# Reading an antibody interface with a plasmid stabilization protein

The target, a bacterial plasmid stabilization system protein: MYQVIVLPKALKDLSNLDKSIAKRVTDKLMWLSDKIETINPLALKSNLSGFYKLKIGGYRALYDIDHIKKIIYVHKIGHRKEIYKY

The starting antibody Fv: VH: QVQLQQSGAELVKPGASVKISCKASGVTFKYYYINWVKQRPGKGLEWIGQILPDDGSTNYNGKFKGKATLTADKSSSTAYMQLSSLSSEDSAVYFCARYLYIINSQDGIYWGQGTSVTVSS VL: DIQMTQTTSSLSASLGDRVTISCRASQDIYDFLNWYQQKPDGTVKLLIYYADYLNSGVPSRFSGSGSGTDYSLTISNLEQEDIATYFCQQANFLFSTFGGGTKLEIK

The site combines the target's N-terminal strand, including V4, I5 and V6, with a helical surface running from P8 to S33. VH pairs its third loop with the strand, while VL lies mainly against the helices. Binder residues carry a VH or VL label, and numbering is sequential along each chain.

All structures and binding effects here are computed and would need checking by experiment. Each round mutates the template, the best design so far, and is compared with it.

## Round 1

VL Y30 rests against target K19, S20 and K23, and VL Y53 against M30. Will VL Y30R+Y53D let the binder engage the target more strongly?

No, far less strongly, by prediction, so the template stays. No reliable pose emerges, leaving the new contacts unknown. Arginine beside target lysines and aspartate beside methionine are both plausible mismatches.

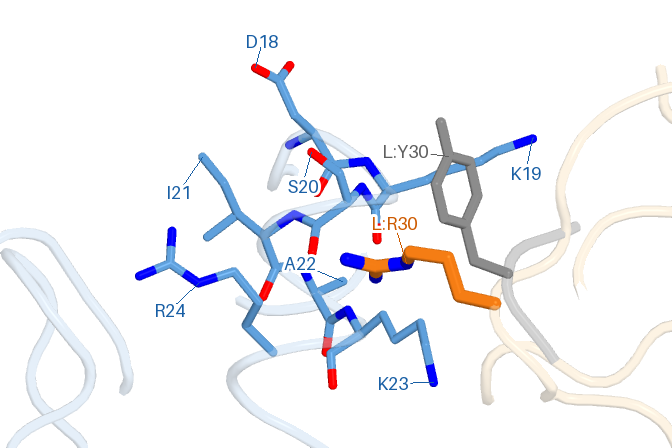
VL Y30R laid onto the earlier pose near target K19, S20 and K23, with the old side chain gray, the new one orange and target residues blue. These views use one predicted model apiece and draw its polar contacts as dashes; only those that persist from model to model count as bonds in the text.

## Round 2

VH I103 pairs its backbone with target V4 and nestles among V4, V6, T26, L29 and M30. VL D31 forms a salt bridge with target K23. What is the verdict on VH I103V + VL D31R: tighter, looser or the same?

Looser, as modelled. Valine keeps the backbone bond but loses V6 and T26. Arginine lies against K23, and VL Y50 loses its bond to that residue's backbone. An underfilled pocket, charge repulsion or both may be responsible.

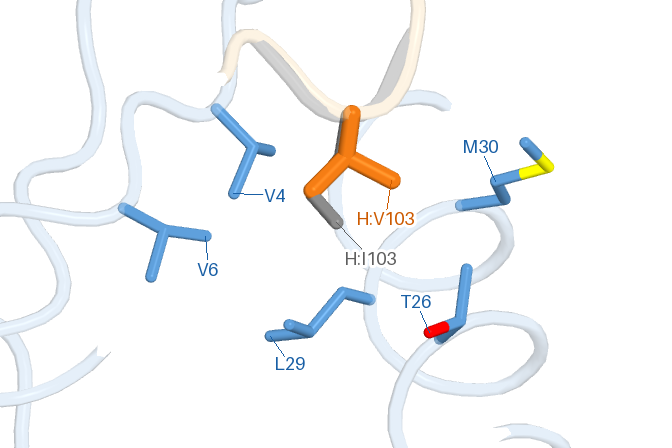
VH I103V among target V4, V6, T26, L29 and M30.

## Round 3

VH Y33 touches target L11, and VH L52 touches P8. Would VH Y33D+L52E be a step backward?

Yes, predicted binding worsens sharply. Aspartate only grazes P8 and L11, glutamate still meets P8, and VL L94 loses L11. This nonpolar patch probably offers the acids little in return for shedding water.

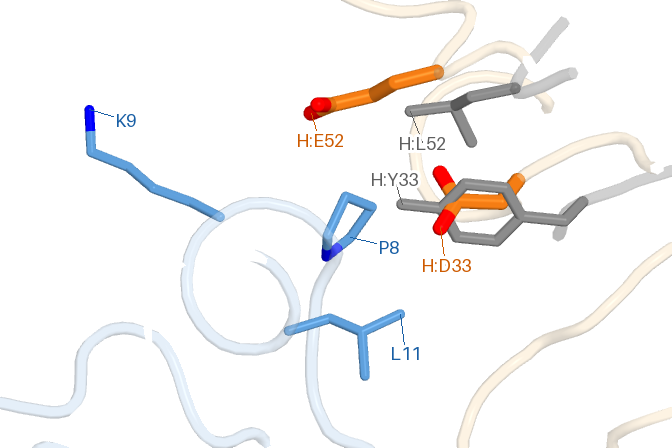
VH Y33D+L52E near target P8, K9 and L11.

## Round 4

VL Y30 covers target K19, S20 and K23, while VL F93 reaches L11, L14, S15 and A22. Is the binder worse than the template after VL Y30T+F93I?

Yes, it is predicted to bind far worse. Threonine loses S20 and isoleucine loses A22. Other contacts shift too, with VL Y50 leaving M30 and VL D28 gaining a hydrogen bond to K19. The smaller side chains likely cover the helical face less well.

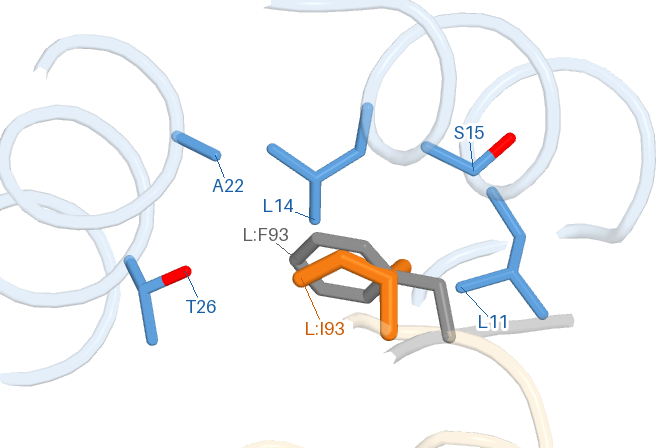
VL F93I beside target L11, L14, S15 and A22.

## Round 5

VH L52 sits against target P8, and VL F32 against A22, K23 and T26. Is the binder improved by VH L52T + VL F32G?

It appears not; computed binding falls steeply, and no pose can be trusted. Glycine removes a whole ring and threonine shortens a nonpolar side chain, so lost packing is a reasonable guess.

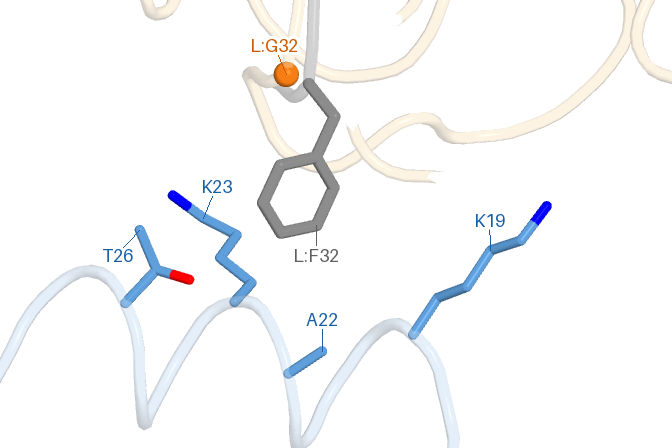
VL F32G laid onto the earlier pose near target A22, K23 and T26.

## Round 6

VH Y31 lies on target L7 and P8, while VH S105 just brushes Q3. Will VH Y31L+S105T strengthen the binder's hold?

No, a weaker hold is expected. Threonine makes fuller contact with Q3, but leucine loses L7 and scarcely reaches P8. VL L94 also loses L11. A broad ring may suit the L7 and P8 surface better.

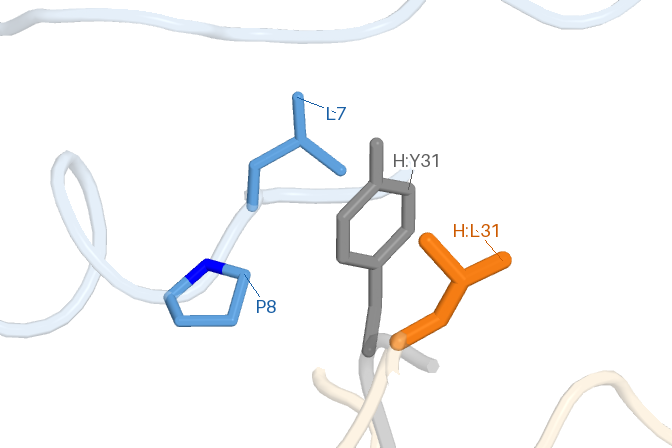
VH Y31L beside target L7 and P8.

## Round 7

VL F93 contacts target L11, L14, S15 and A22, and VL L94 contacts L11, K12 and S15. Does VL F93W+L94G make binding tighter, looser or the same?

Looser, in the prediction. Tryptophan keeps all but A22, whereas glycine makes no lasting contact. Losing leucine's cover over L11 is a likely cost, and glycine may also make the loop floppier.

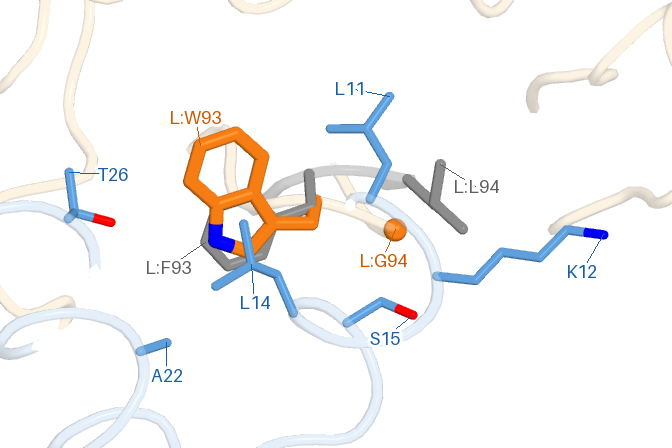
VL F93W+L94G near target L11, K12, L14 and S15.

## Round 8

VL Y53 touches target M30, and VL F95 has no steady target contact. Would VL Y53K+F95R set the binder back?

No, it is a predicted step forward, and this design becomes the template. Lysine still lies against M30, as its hydrocarbon stem allows, and arginine makes no steady contact. The contacts do not explain the gain or assign it to either mutation.

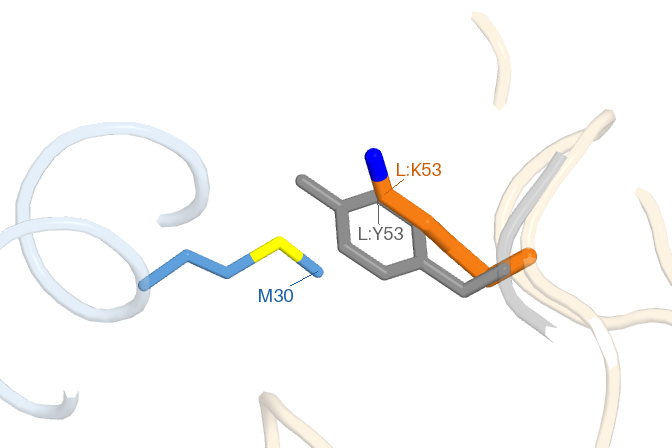
VL Y53K beside target M30.

## Round 9

VH L100 leans on target I5, and VL N92 grazes S15 and K19. Does VH L100I + VL N92D leave a worse binder than the template?

No, it is predicted to bind better, and both mutations are carried forward. Isoleucine only skims I5, while aspartate settles against K19 and forms a salt bridge. Pairing opposite charges may help, though its share of the gain is not isolated.

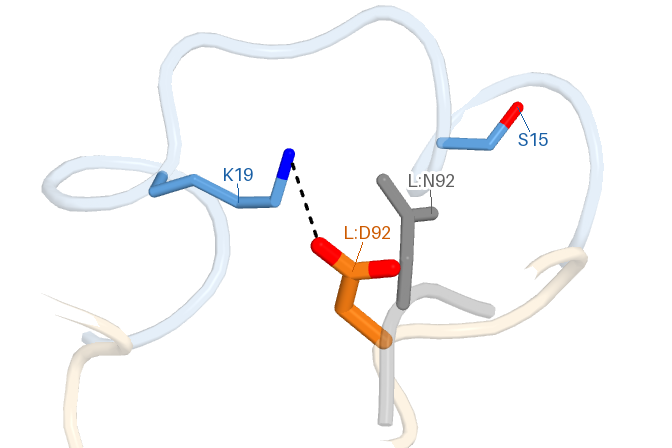
VL N92D near target S15 and K19.

## Round 10

VH Y101 pairs its backbone with target V6 and touches L11. VL L94 meets target L11, K12 and S15. Is the binder improved by VH Y101M + VL L94Q?

It appears not; modelled binding is much worse. Methionine keeps the backbone bond and lies against V6, L11 and L14. Glutamine hydrogen-bonds to S15 but loses L11. Elsewhere, VH Y99 gains L11, while VH F29 loses I5 and Y73 and VH Y31 loses L7. The new contacts apparently cannot offset the disturbed packing.

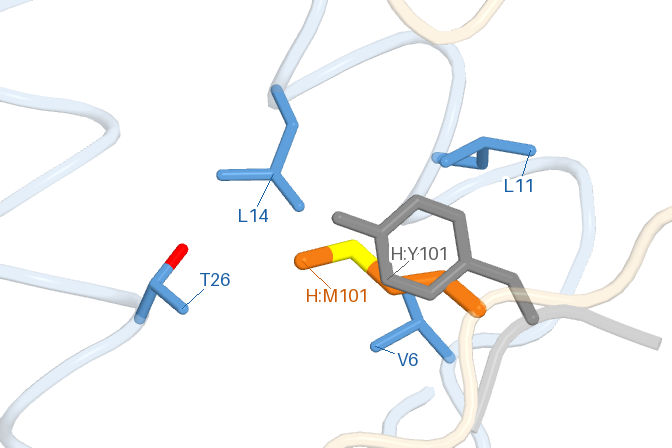
VH Y101M among target V6, L11 and L14.

## Round 11

Neither VH P53 nor VH Q106 touches the target steadily. Will VH P53V+Q106G let the binder engage more strongly?

Yes, more strongly, by prediction, and both mutations join the template. The new residues make no steady contact either, so contacts cannot explain it. Replacing proline and introducing glycine both alter backbone freedom, which might let the loops settle better.

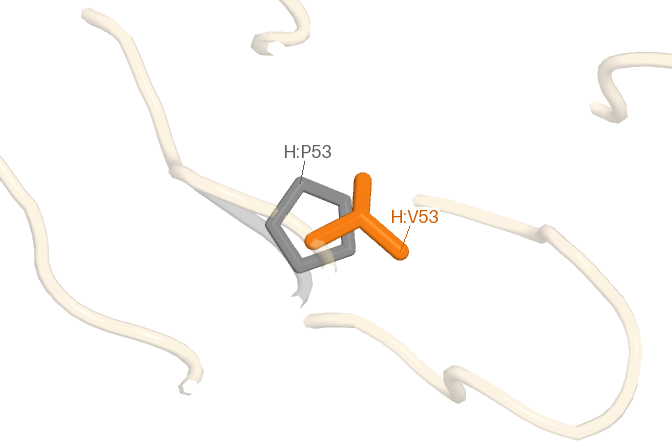
VH P53V, with no target residue close enough to draw.

## Round 12

VH Y33 touches target L11, and VL D31 pairs with K23. What is the verdict on VH Y33T + VL D31F: tighter, looser or the same?

About the same, as computed, so the template stays. Threonine loses steady contact, and phenylalanine lies against K23 without a salt bridge. VL Y50 loses its bond to K23, while VH D55 gains a salt bridge with K12. Either the changes offset each other or neither original side chain is essential.

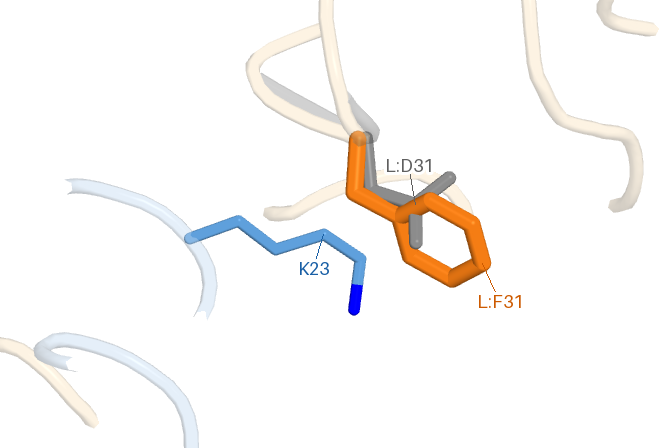
VL D31F beside target K23.

## Round 13

The framework residue VL Y49 grazes target M30. VL Y50 hydrogen-bonds to target K23 and D27 and rests on T26 and M30. Would VL Y49S+Y50H be a step backward?

Yes, predicted binding worsens. Serine makes no steady contact and histidine keeps only M30. VL D31 and F93 add packing, but VL K53 loses M30 and VH Y31 loses L7. Histidine is probably too short to reproduce tyrosine's hydrogen bonds.

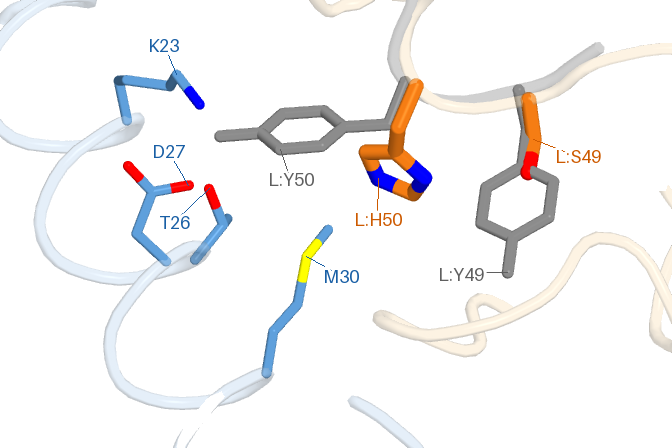
VL Y49S+Y50H near target K23, T26, D27 and M30.

## Round 14

VH S105 brushes target Q3, and VL K53 lies against M30. Is the binder worse than the template after VH S105Q + VL K53Y?

Yes, it is expected to bind worse. Glutamine gains packing and a hydrogen bond with Q3, and tyrosine still touches M30, so the contacts give no reason for the decline. Together with round 8, this hints that lysine is preferable at VL 53.

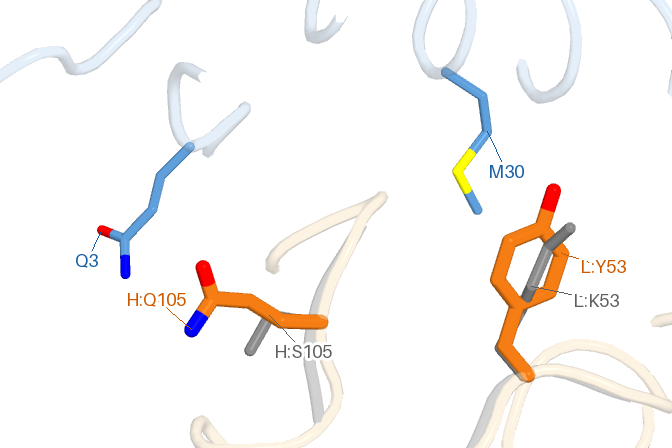
VH S105Q + VL K53Y with target Q3 and M30.

## Round 15

VL D31 pairs with target K23, and VL F93 reaches L11, L14, S15 and A22. Is the binder improved by VL D31G+F93W?

It appears not; predicted binding hardly changes. Glycine gives up K23, while tryptophan keeps phenylalanine's partners. The salt bridge again looks dispensable. Tryptophan seems tolerated, pointing to VL L94G as the likelier problem in round 7, although the template has since changed.

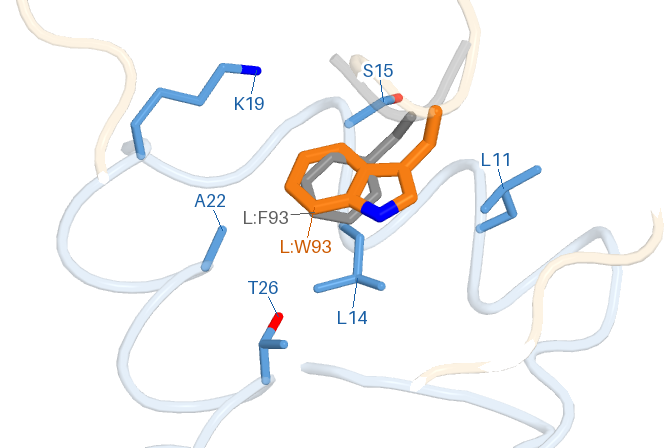
VL F93W beside target L11, L14, S15 and A22.

## Round 16

VH S105 grazes target Q3, and VL D92 forms a salt bridge with K19. Will VH S105N + VL D92N make the binder hold more strongly?

No, about as strongly, in the model, and the template stands. VH N105 still only grazes Q3, and VL N92 stays against K19 without the salt bridge. That weakens the case for charge pairing as the source of the gain in round 9.

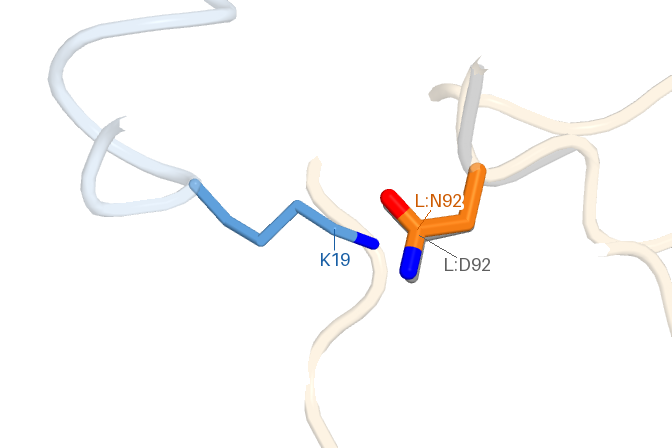
VL D92N beside target K19.

## Round 17

VL Y49 skims target M30, while VL Y50 bonds to K23 and D27 and covers T26 and M30. Does VL Y49F+Y50R make binding tighter, looser or the same?

Much the same, by prediction, so neither mutation is kept. Phenylalanine makes no steady contact. Arginine hydrogen-bonds to T26 and forms a salt bridge with D27, but sits near the positive K23. Its new polar links may balance that repulsion and the lost ring.

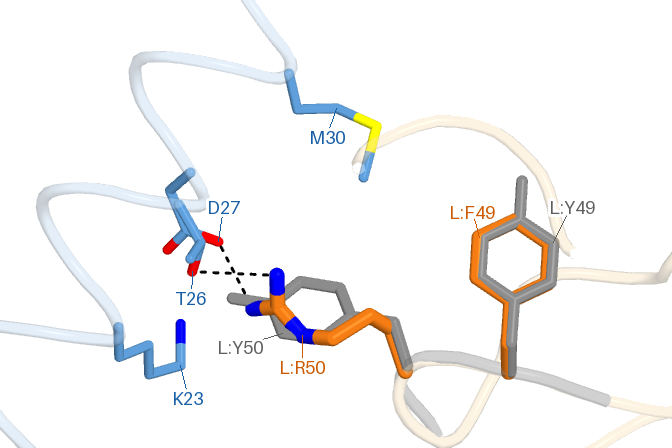
VL Y49F+Y50R near target K23, T26, D27 and M30.

## Round 18

In the current template, VH I100 rests on target I5, and VL Y50 spans K23, T26, D27 and M30. Would VH I100Y + VL Y50I set the binder back?

Yes, computed binding worsens. Tyrosine keeps the I5 contact, but isoleucine only skims M30 and its side chain cannot hydrogen-bond. As in round 13, losing the polar link to D27 is a plausible cause.

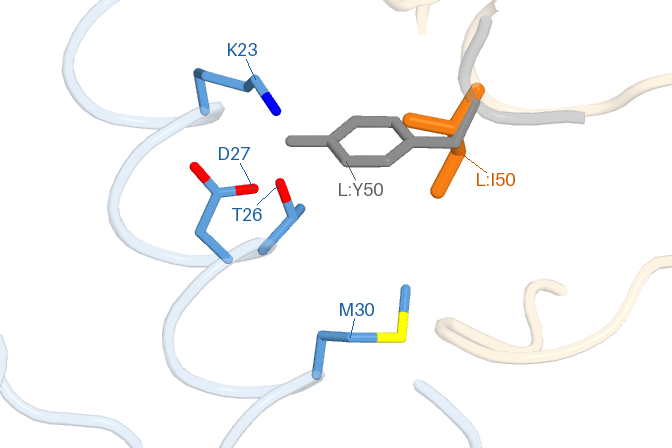
VL Y50I near target K23, T26, D27 and M30.

## What this target wants

The best design comes from round 11 and carries VH P53V+L100I+Q106G and VL Y53K+N92D+F95R. It is predicted to bind far better than the start, with a confidently modelled interface.

Its sequence: VH: QVQLQQSGAELVKPGASVKISCKASGVTFKYYYINWVKQRPGKGLEWIGQILVDDGSTNYNGKFKGKATLTADKSSSTAYMQLSSLSSEDSAVYFCARYIYIINSGDGIYWGQGTSVTVSS VL: DIQMTQTTSSLSASLGDRVTISCRASQDIYDFLNWYQQKPDGTVKLLIYYADKLNSGVPSRFSGSGSGTDYSLTISNLEQEDIATYFCQQADFLRSTFGGGTKLEIK

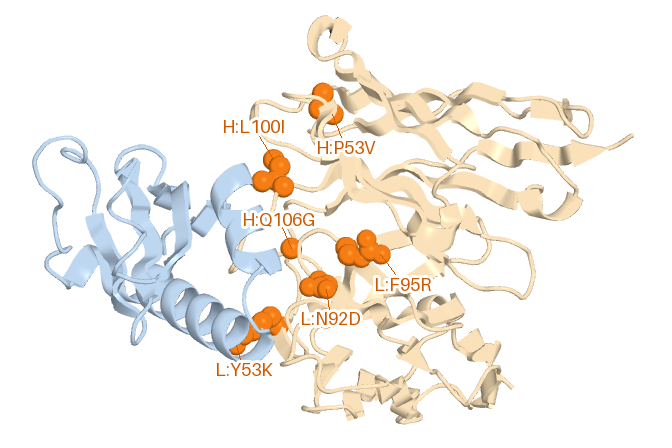
The final complex, with the target pale blue, the binder pale orange and side chains that differ from the start as orange spheres.

Because mutations come in pairs, preferences at single positions remain inferences. Along the target's strand, the predictions favor keeping the backbone pairing of VH Y101 with V6 and VH I103 with V4, with isoleucine filling the pocket toward T26, L29 and M30. Around target L7, P8 and L11, they favor an aromatic VH Y31 and nonpolar VH L52 and VL L94.

On the helical face, they favor rings at VL 30, 32 and 93. VL 50 does best with a long polar side chain that reaches target D27, such as tyrosine or arginine, and lysine suits VL 53 beside M30. The salt bridges from VL D31 and D92 look optional. The best design also draws on VH V53, VH G106 and VL R95, none of which makes steady target contact.

The predictions argue against shrinking the main packing residues, placing acids by target P8, L11 or M30, and assuming that an extra hydrogen bond means a better binder.